Binder variants against galactoside O-acetyltransferase

The target was galactoside O-acetyltransferase from Enterobacterales, or possibly one domain of it. The site lay mainly along its largely apolar N-terminal helix, and the binder was a helical miniprotein of 83 residues. All structures and effects on binding described here were computed predictions, not measurements.

Target sequence: MLTYFLCNLAKSVKVPLARTLINSKNLSRKKRNRLLAKSGIAFQGESTVTVPFFYEFGQISIGHNVYINAGCVFLDNAAIKIGDNSLIGPNVTLSTVGHPCDPEKRNVELISAPITLGNNVWLGAGVVILPGVTIGENSIIAANSVVNADVPKNVMYAGAPAIFKRHL

Starting binder: SREVARAYRILTAAMRELGADDLLDALARAVAGAREIREFDRALVAFLERVGRDNPSFVALARRYSREAQRSGLSFVDYLERQ

Folding the sequences together gives this model.
């Protein structure tokens, strides 16, 4: 692709362009990751980002051997960190951003807080992670769960809101 | 020629999409004398070598694609669109 080739002239690529190219062109994993990296995403090693994929600012750090399945939305107004060997199911939302519950402040203020996934975390399909959540290493979040609080290591959580189900 | 005009339109559209509008005048000057697609491609590759001279990997890639396009009987722009 001519536009992809020309991106090699630049040290950085703006997120709207990188996002458009990865979602509208048939790019190899290596070419896709290079565009994502030029837009600000930090790759610590080889990982897979399956398209379609949405992000806004490039404030994302991805460890080694991470697999992100199709249809994910990362709202990265604050930092998102994904530890090594983590598996992210399809249609997962990581949202670092929200709005005040107070109706009078809702359209005036933005609330943001980072999300951290430990190593070897498994997020099931359709999981939603809310602002400021940390998920401990090895833990599993069952499909379609909504996580609004920190999850310790080595556990399974499920539901909306997600609650403890068992030790692994 | 029509082939030059088409290649120029595709190239300038891609540069605008990148936000590289600052290079458009220099590109226009670099390729202004080209009447045939082979002349256009030579001028284009020379331009890319100049603007990318601080990136040896980019220059090497431009030269490689230029050779591959010629072997394929394609213009530089058409070859790259297929990559």
């Amino acid at each position: 692709m001519l536009t992809y080739f020309l991106c090699n002239l630049a040290k950085s690529v703006k997120v709207p362009l990188a996002r458009t190219l990865i979602n509208s062109k048939n790019l190899s994993r290596k070419k896709r990751n290079r565009l994502l990296a030029k837009s600000g995403i930090a790759f610590q090693g080889e990982s897979t980002v399956t398209v379609p994929f949405f992000y806004e600012f490039g404030q994302i750090s991805i460890g080694h051997n991470v697999y992100i399945n199709a249809g994910c939305v990362f709202l990265d107004n604050a930092a998102i960190k994904i530890g090594d060997n983590s598996l992210i199911g399809p249609n997962v939302t990581l949202s670092t951003v929200g709005h005040p519950c107070d109706p009078e402040k809702r359209n005036v203020e933005l609330i943001s807080a980072p999300i951290t996934l430990g190593n070897n975390v498994w997020l099931g399909a359709g999981v939603v992670i809310l602002p400021g959540v940390t998920i401990g290493e090895n833990s599993i979040i069952a499909a379609n769960s909504v996580v609004n609080a920190d999850v310790p290591k080595n556990v399974m959580y499920a539901g909306a809101p997600a609650i403890f189900k068992r030790h692994l | 020629s029509r082939e030059v005009a088409r290649a120029y339109r595709i190239l300038t559209a891609a540069m605008r999409e990148l936000g590289a509008d600052d290079l458009l005048d220099a590109l226009a000057r670099a390729v202004a004398g080209a009447r045939e697609i082979r002349e256009f491609d030579r001028a284009l590759v020379a331009f890319l070598e100049r603007v990318g001279r601080d990136n040896p990997s980019f220059v090497a890639l431009a030269r490689r694609y230029s050779r591959e396009a010629q072997r394929s009987g394609l213009s530089f722009v058409d070859y790259l669109e297929r990559q």

In the starting model, binder helix 1 lay against target L2, T3, L6, C7 and L17, while side chains from binder helices 3, 4 and 5 gathered around target F5. Each candidate was made from the best design so far, the incumbent, and compared with it.

Applied to the incumbent, L18K with L61V was predicted to disfavor binding. Binder L18, on helix 1, had rested against target T3, L6, C7 and L17, and binder L61, on helix 4, against target F5. The candidate could not be placed reliably, but a charge among apolar neighbors was a plausible cause.

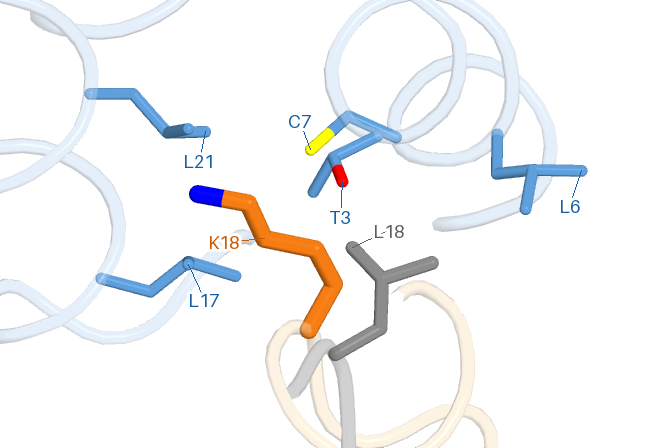
L18K laid onto the incumbent's pose, with the old side chain gray, the new one orange, and target T3, L6, C7, L17 and L21 blue. In every panel, a dashed line is a polar contact in that particular model; some don't hold up in repeat predictions, and the text doesn't count them.

Under L61V with L74I, the modelled interface became neither stronger nor weaker, and neither edit was kept. Valine still reached target F5, while binder position 74, in a loop, had no lasting contact either way. This pointed to the lysine as the previous candidate's likelier problem.

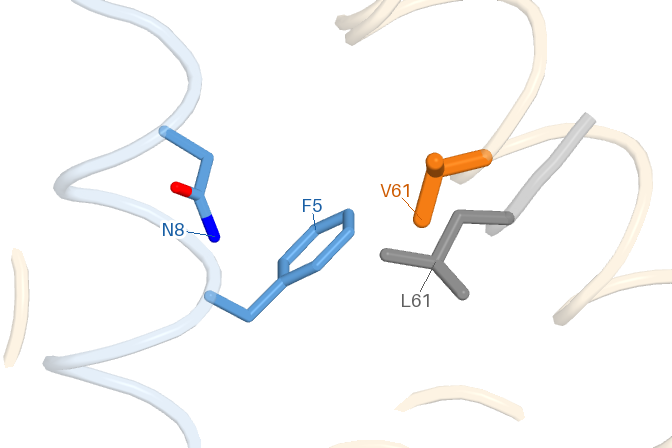
L61V beside target F5 and N8.

For L48Y, the computed call was worse. The leucine, on binder helix 3, had touched target F5, and with tyrosine there was no dependable pose. A bulkier ring bearing a hydroxyl may have fitted poorly there.

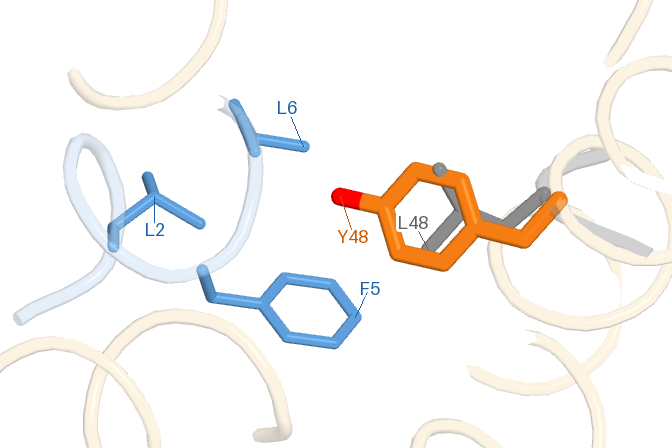
L48Y laid onto the incumbent's pose, with target L2, F5 and L6.

A20L seemed to enhance predicted affinity, and this candidate became the incumbent. The alanine, on binder helix 2, had made no consistent contact, whereas leucine reached target L9 and A10. The added apolar contact apparently outweighed a net loss of hydrogen bonds elsewhere.

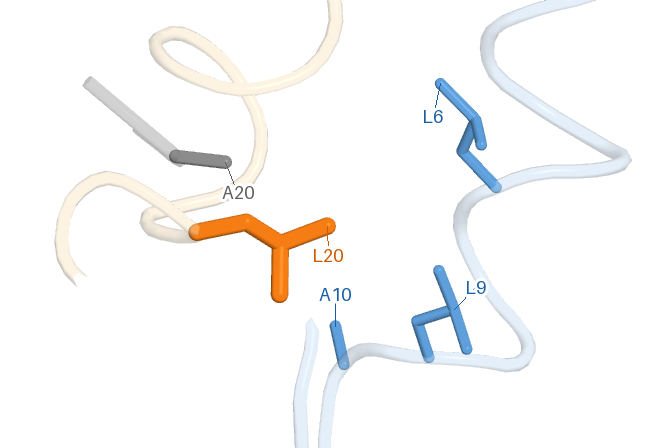
A20L with target L6, L9 and A10.

I10V was best read as a neutral edit for predicted binding and was not retained. Both side chains, on binder helix 1, only grazed target L2, so removing a methyl group presumably changed little.

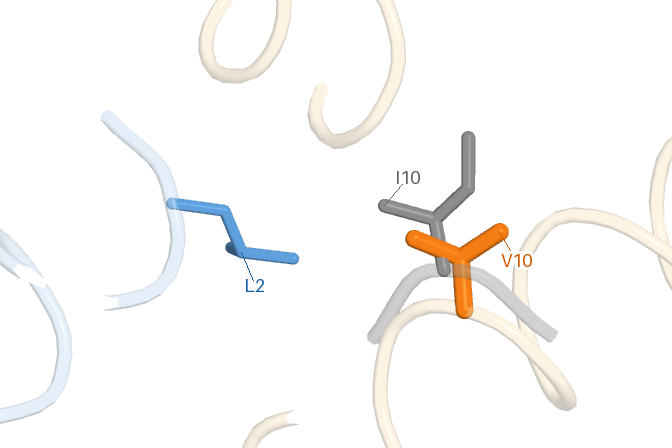
I10V beside target L2.

Applied together, V4I and F58K strongly disfavored binding in the prediction. Binder V4, on helix 1, had stood clear of the target, but F58, on helix 4, had lain against target F5, N8 and L9. No reliable pose emerged. Replacing that ring with a charge was the likelier culprit, though neither edit was tested alone.

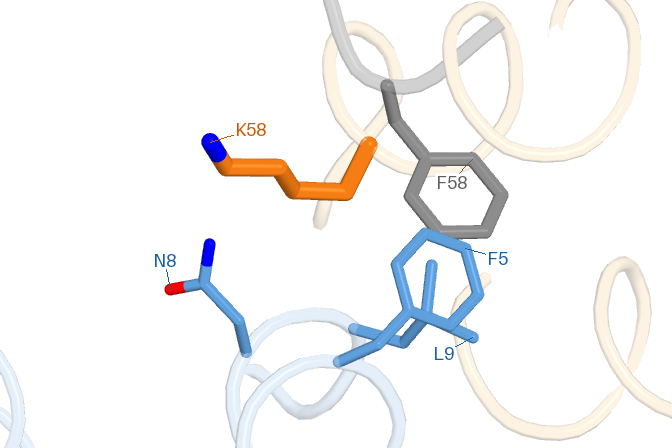
F58K with target F5, N8 and L9.

Under L18P, the interface was predicted to become far weaker, and the binder's placement was uncertain. Proline lacks the backbone amide hydrogen, so it may have distorted binder helix 1 just where leucine had met target L6 and C7.

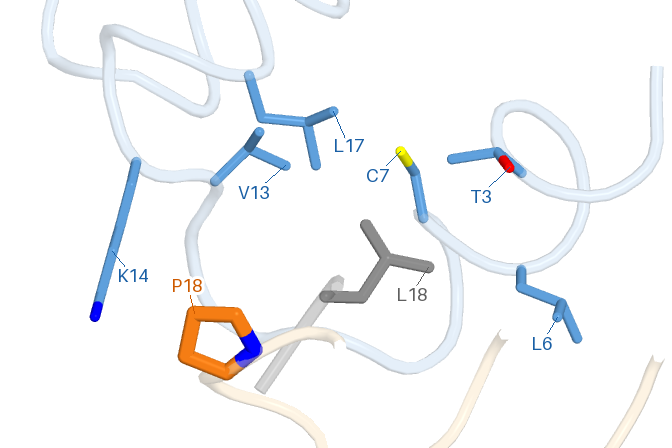
L18P laid onto the incumbent's pose, near target T3, L6, C7 and L17.

The computed verdict on F58I with Q83Y was worse. Isoleucine kept target N8 and L9 but lost F5, which also slipped away from binder F76. The binder's terminal residue 83 only brushed target M1 before and after, so poorer enclosure of target F5 seemed the better explanation.

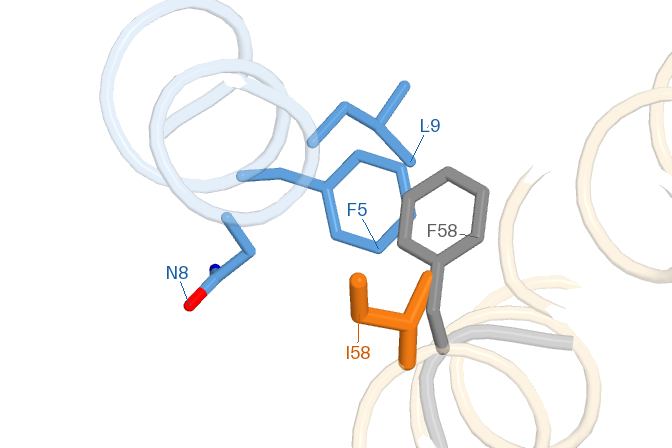
F58I with target F5, N8 and L9.

L18R appeared to diminish predicted affinity sharply. As with lysine, no trustworthy pose remained, which suggested that the patch around target L6, C7 and L17, previously covered by leucine, was a poor home for a long, positively charged side chain.

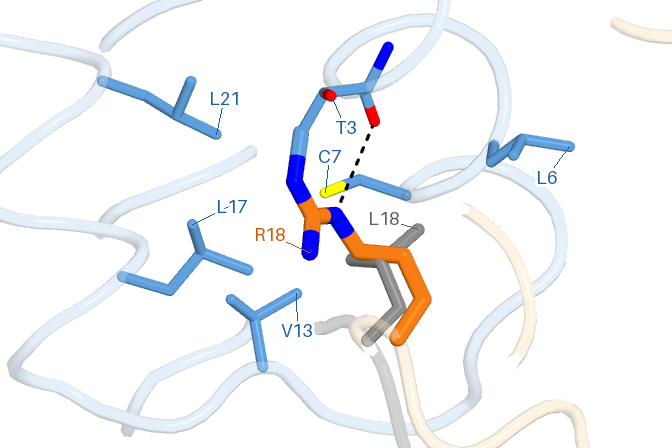
L18R among target T3, L6, C7, V13, L17 and L21.

S57E with L61D amounted to a predicted upgrade, and both helix 4 edits were carried forward. Serine had lacked a regular partner, whereas glutamate formed a salt bridge with target R34. Aspartate stayed against target F5, as leucine had. The new charge pair was an attractive explanation, but its contribution was not isolated.

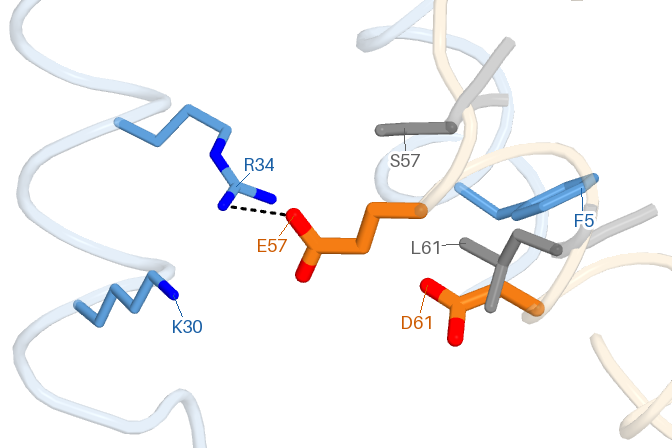
S57E and L61D with target F5, K30 and R34.

Applied to the new incumbent, E17W with F76L was predicted to disfavor binding heavily. On binder helix 1, tryptophan kept glutamate's contact with target L17 and added T3. On helix 5, leucine lost the phenylalanine's hold on target F5, and binder D61 and A62 lost theirs too. Opening that pocket may have contributed, though the tryptophan could have as well.

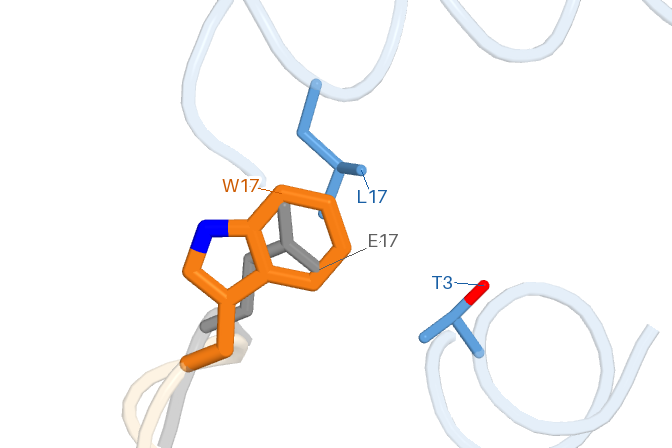
E17W beside target T3 and L17.

Under L11I with E17F, the modelled interface became far weaker. Binder position 11, on helix 1, touched target L6 either way, and phenylalanine added target T3 while keeping L17. These contacts did not explain the drop.

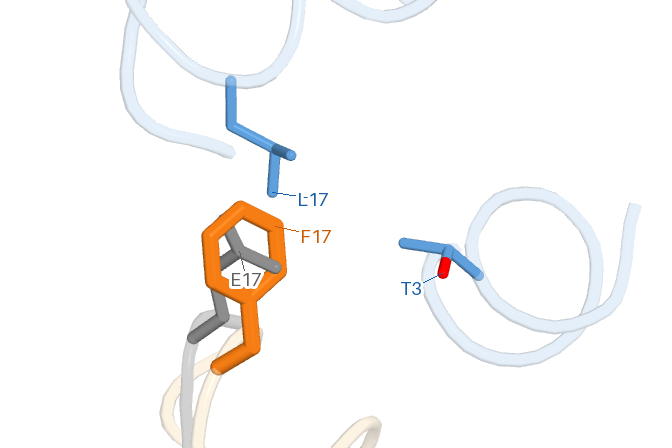
E17F beside target T3 and L17.

For L48F with F58Q, the prediction came out worse. Binder F48 extended from target F5 to L6 and L9, and Q58 kept the old packing while hydrogen bonding to target N8 and the F5 backbone. The richer contacts did not account for the outcome. Possible costs were burial of a polar amide and the approach of binder R64 to the like-charged target K31.

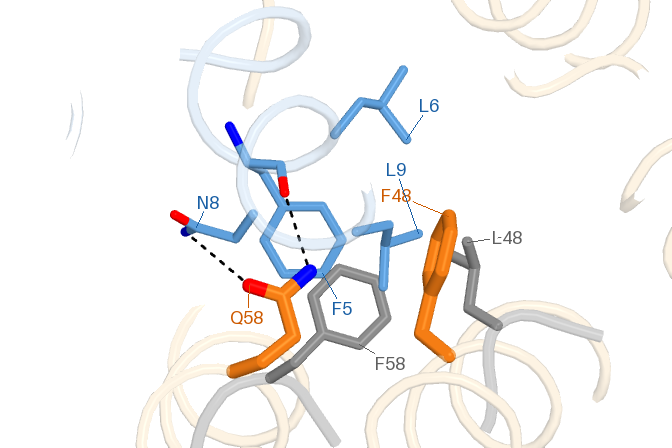
L48F and F58Q with target F5, L6, N8 and L9.

F76N seemed to diminish predicted affinity. Unlike the phenylalanine, asparagine did not stay against target F5, and binder A62 lost that contact too. This single edit supported the idea that a large apolar ring on binder helix 5 helped close the pocket.

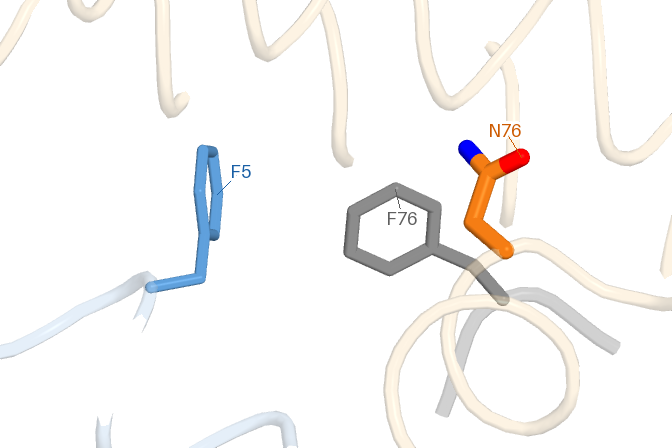
F76N beside target F5.

L18A with Q83I counted as an upgrade to predicted binding, and the pair joined the incumbent. Alanine kept target L6 and C7 but gave up T3 and L17, while isoleucine settled against target M1, which glutamine had only skimmed. Binder M15 and L20 now reached target L6, perhaps because the smaller side chain made room. Either edit could have supplied the gain.

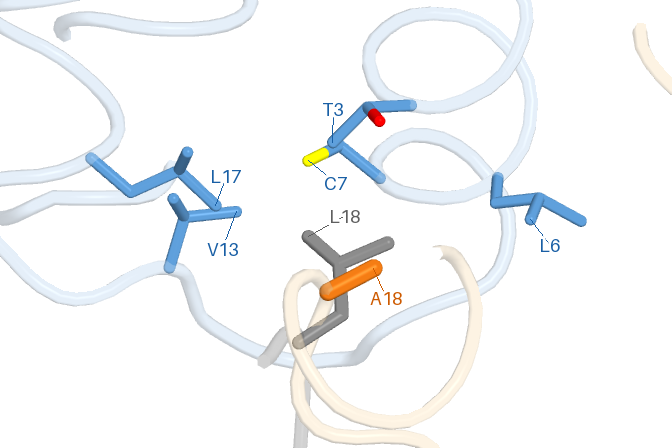
L18A with target T3, L6, C7, V13 and L17.

Applied to this incumbent, Y65V was computed to be binding-neutral and was not kept. Valine, on binder helix 4, touched target F5 as tyrosine had, although binder D61 lost that contact. The aromatic ring was apparently dispensable here.

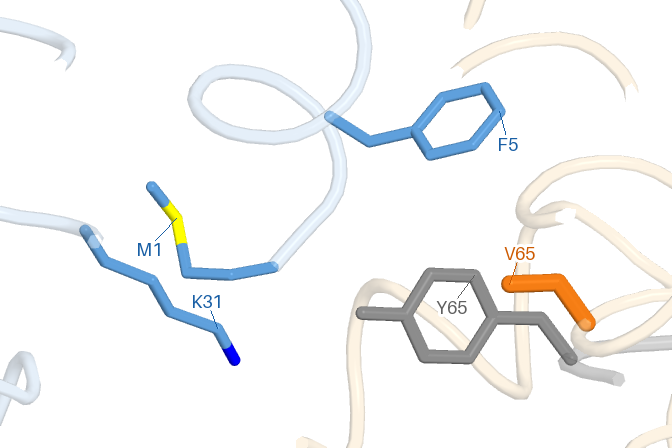
Y65V with target M1, F5 and K31.

Under A18M with Y65I, the predicted interface became much weaker. Methionine regained target T3 and L17, but binder E17 came off target T3, and binder L20 off target L6. Isoleucine still met target F5, much as valine had without penalty, so crowding by methionine was the likelier, though unproven, cause.

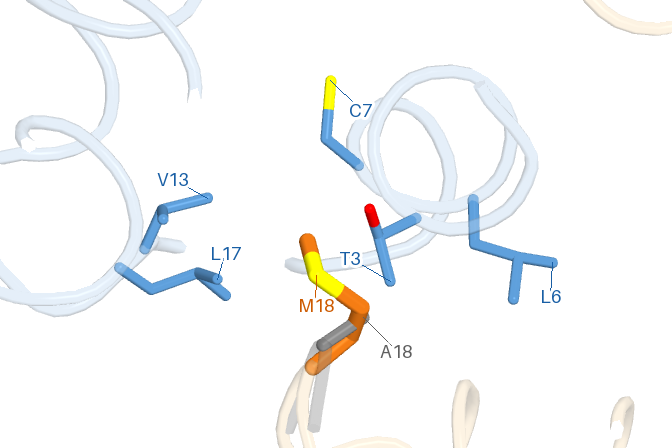
A18M with target T3, L6, C7, V13 and L17.

For A18V, the computed call was better, and the edit was kept. Valine touched target L6 and C7 just as alanine had, while binder E17 lost target T3. With no new partner to explain the gain, a snugger fill of the same space was a reasonable inference.

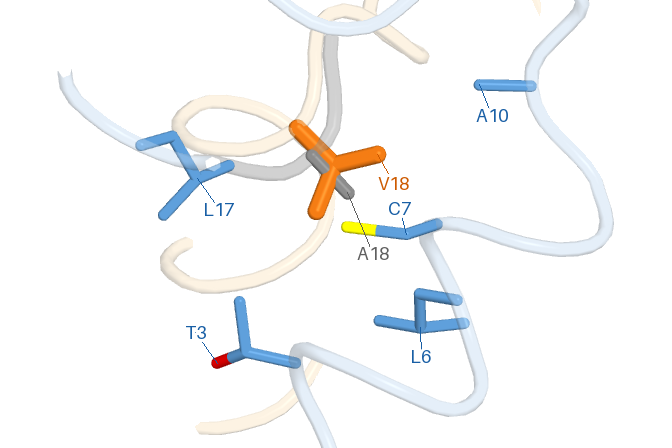
A18V with target T3, L6, C7, A10 and L17.

That candidate was the best overall, with a confidently modelled interface and predicted binding far better than at the start. It differed from the starting binder by L18V, A20L, S57E, L61D and Q83I.

Final binder: SREVARAYRILTAAMREVGLDDLLDALARAVAGAREIREFDRALVAFLERVGRDNPEFVADARRYSREAQRSGLSFVDYLERI

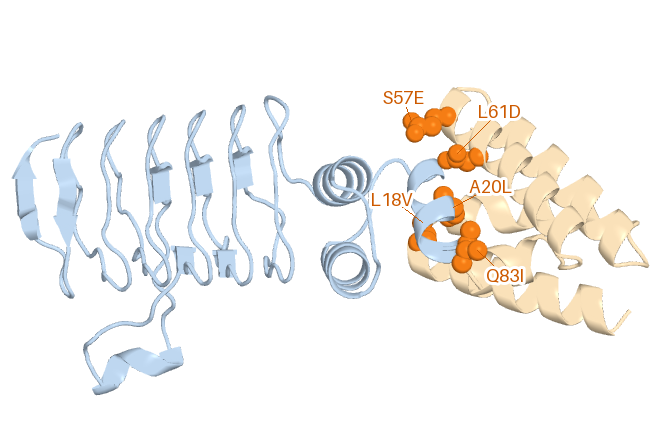
The final complex, with the target pale blue, the binder pale orange and the side chains that differ from the start as orange spheres.

Above all, the predictions favored a binder that enclosed target F5, using L48, F58 and F76 with support from positions 61, 62, 65 and 80. Leucine at 48 and phenylalanine at 58 and 76 were preferred, since every candidate that replaced one fared worse, although most carried another edit. Binder position 65 tolerated valine, and 61 accepted valine or aspartate in paired edits.

Along the same target helix, the predictions favored a compact apolar residue at binder position 18, best of all valine, against target L6 and C7, and leucine at binder position 20 against target L6, L9 and A10. At the edges, the preferred design paired binder E57 with target R34, set binder I83 on target M1, and hydrogen bonded the backbone of binder L80 to the target's N-terminal residues. On the binder, the predictions argued against proline or positive charge at 18, tyrosine at 48 and asparagine at 76, and, less directly, against lysine at 58, methionine at 18 and aromatic residues at 17.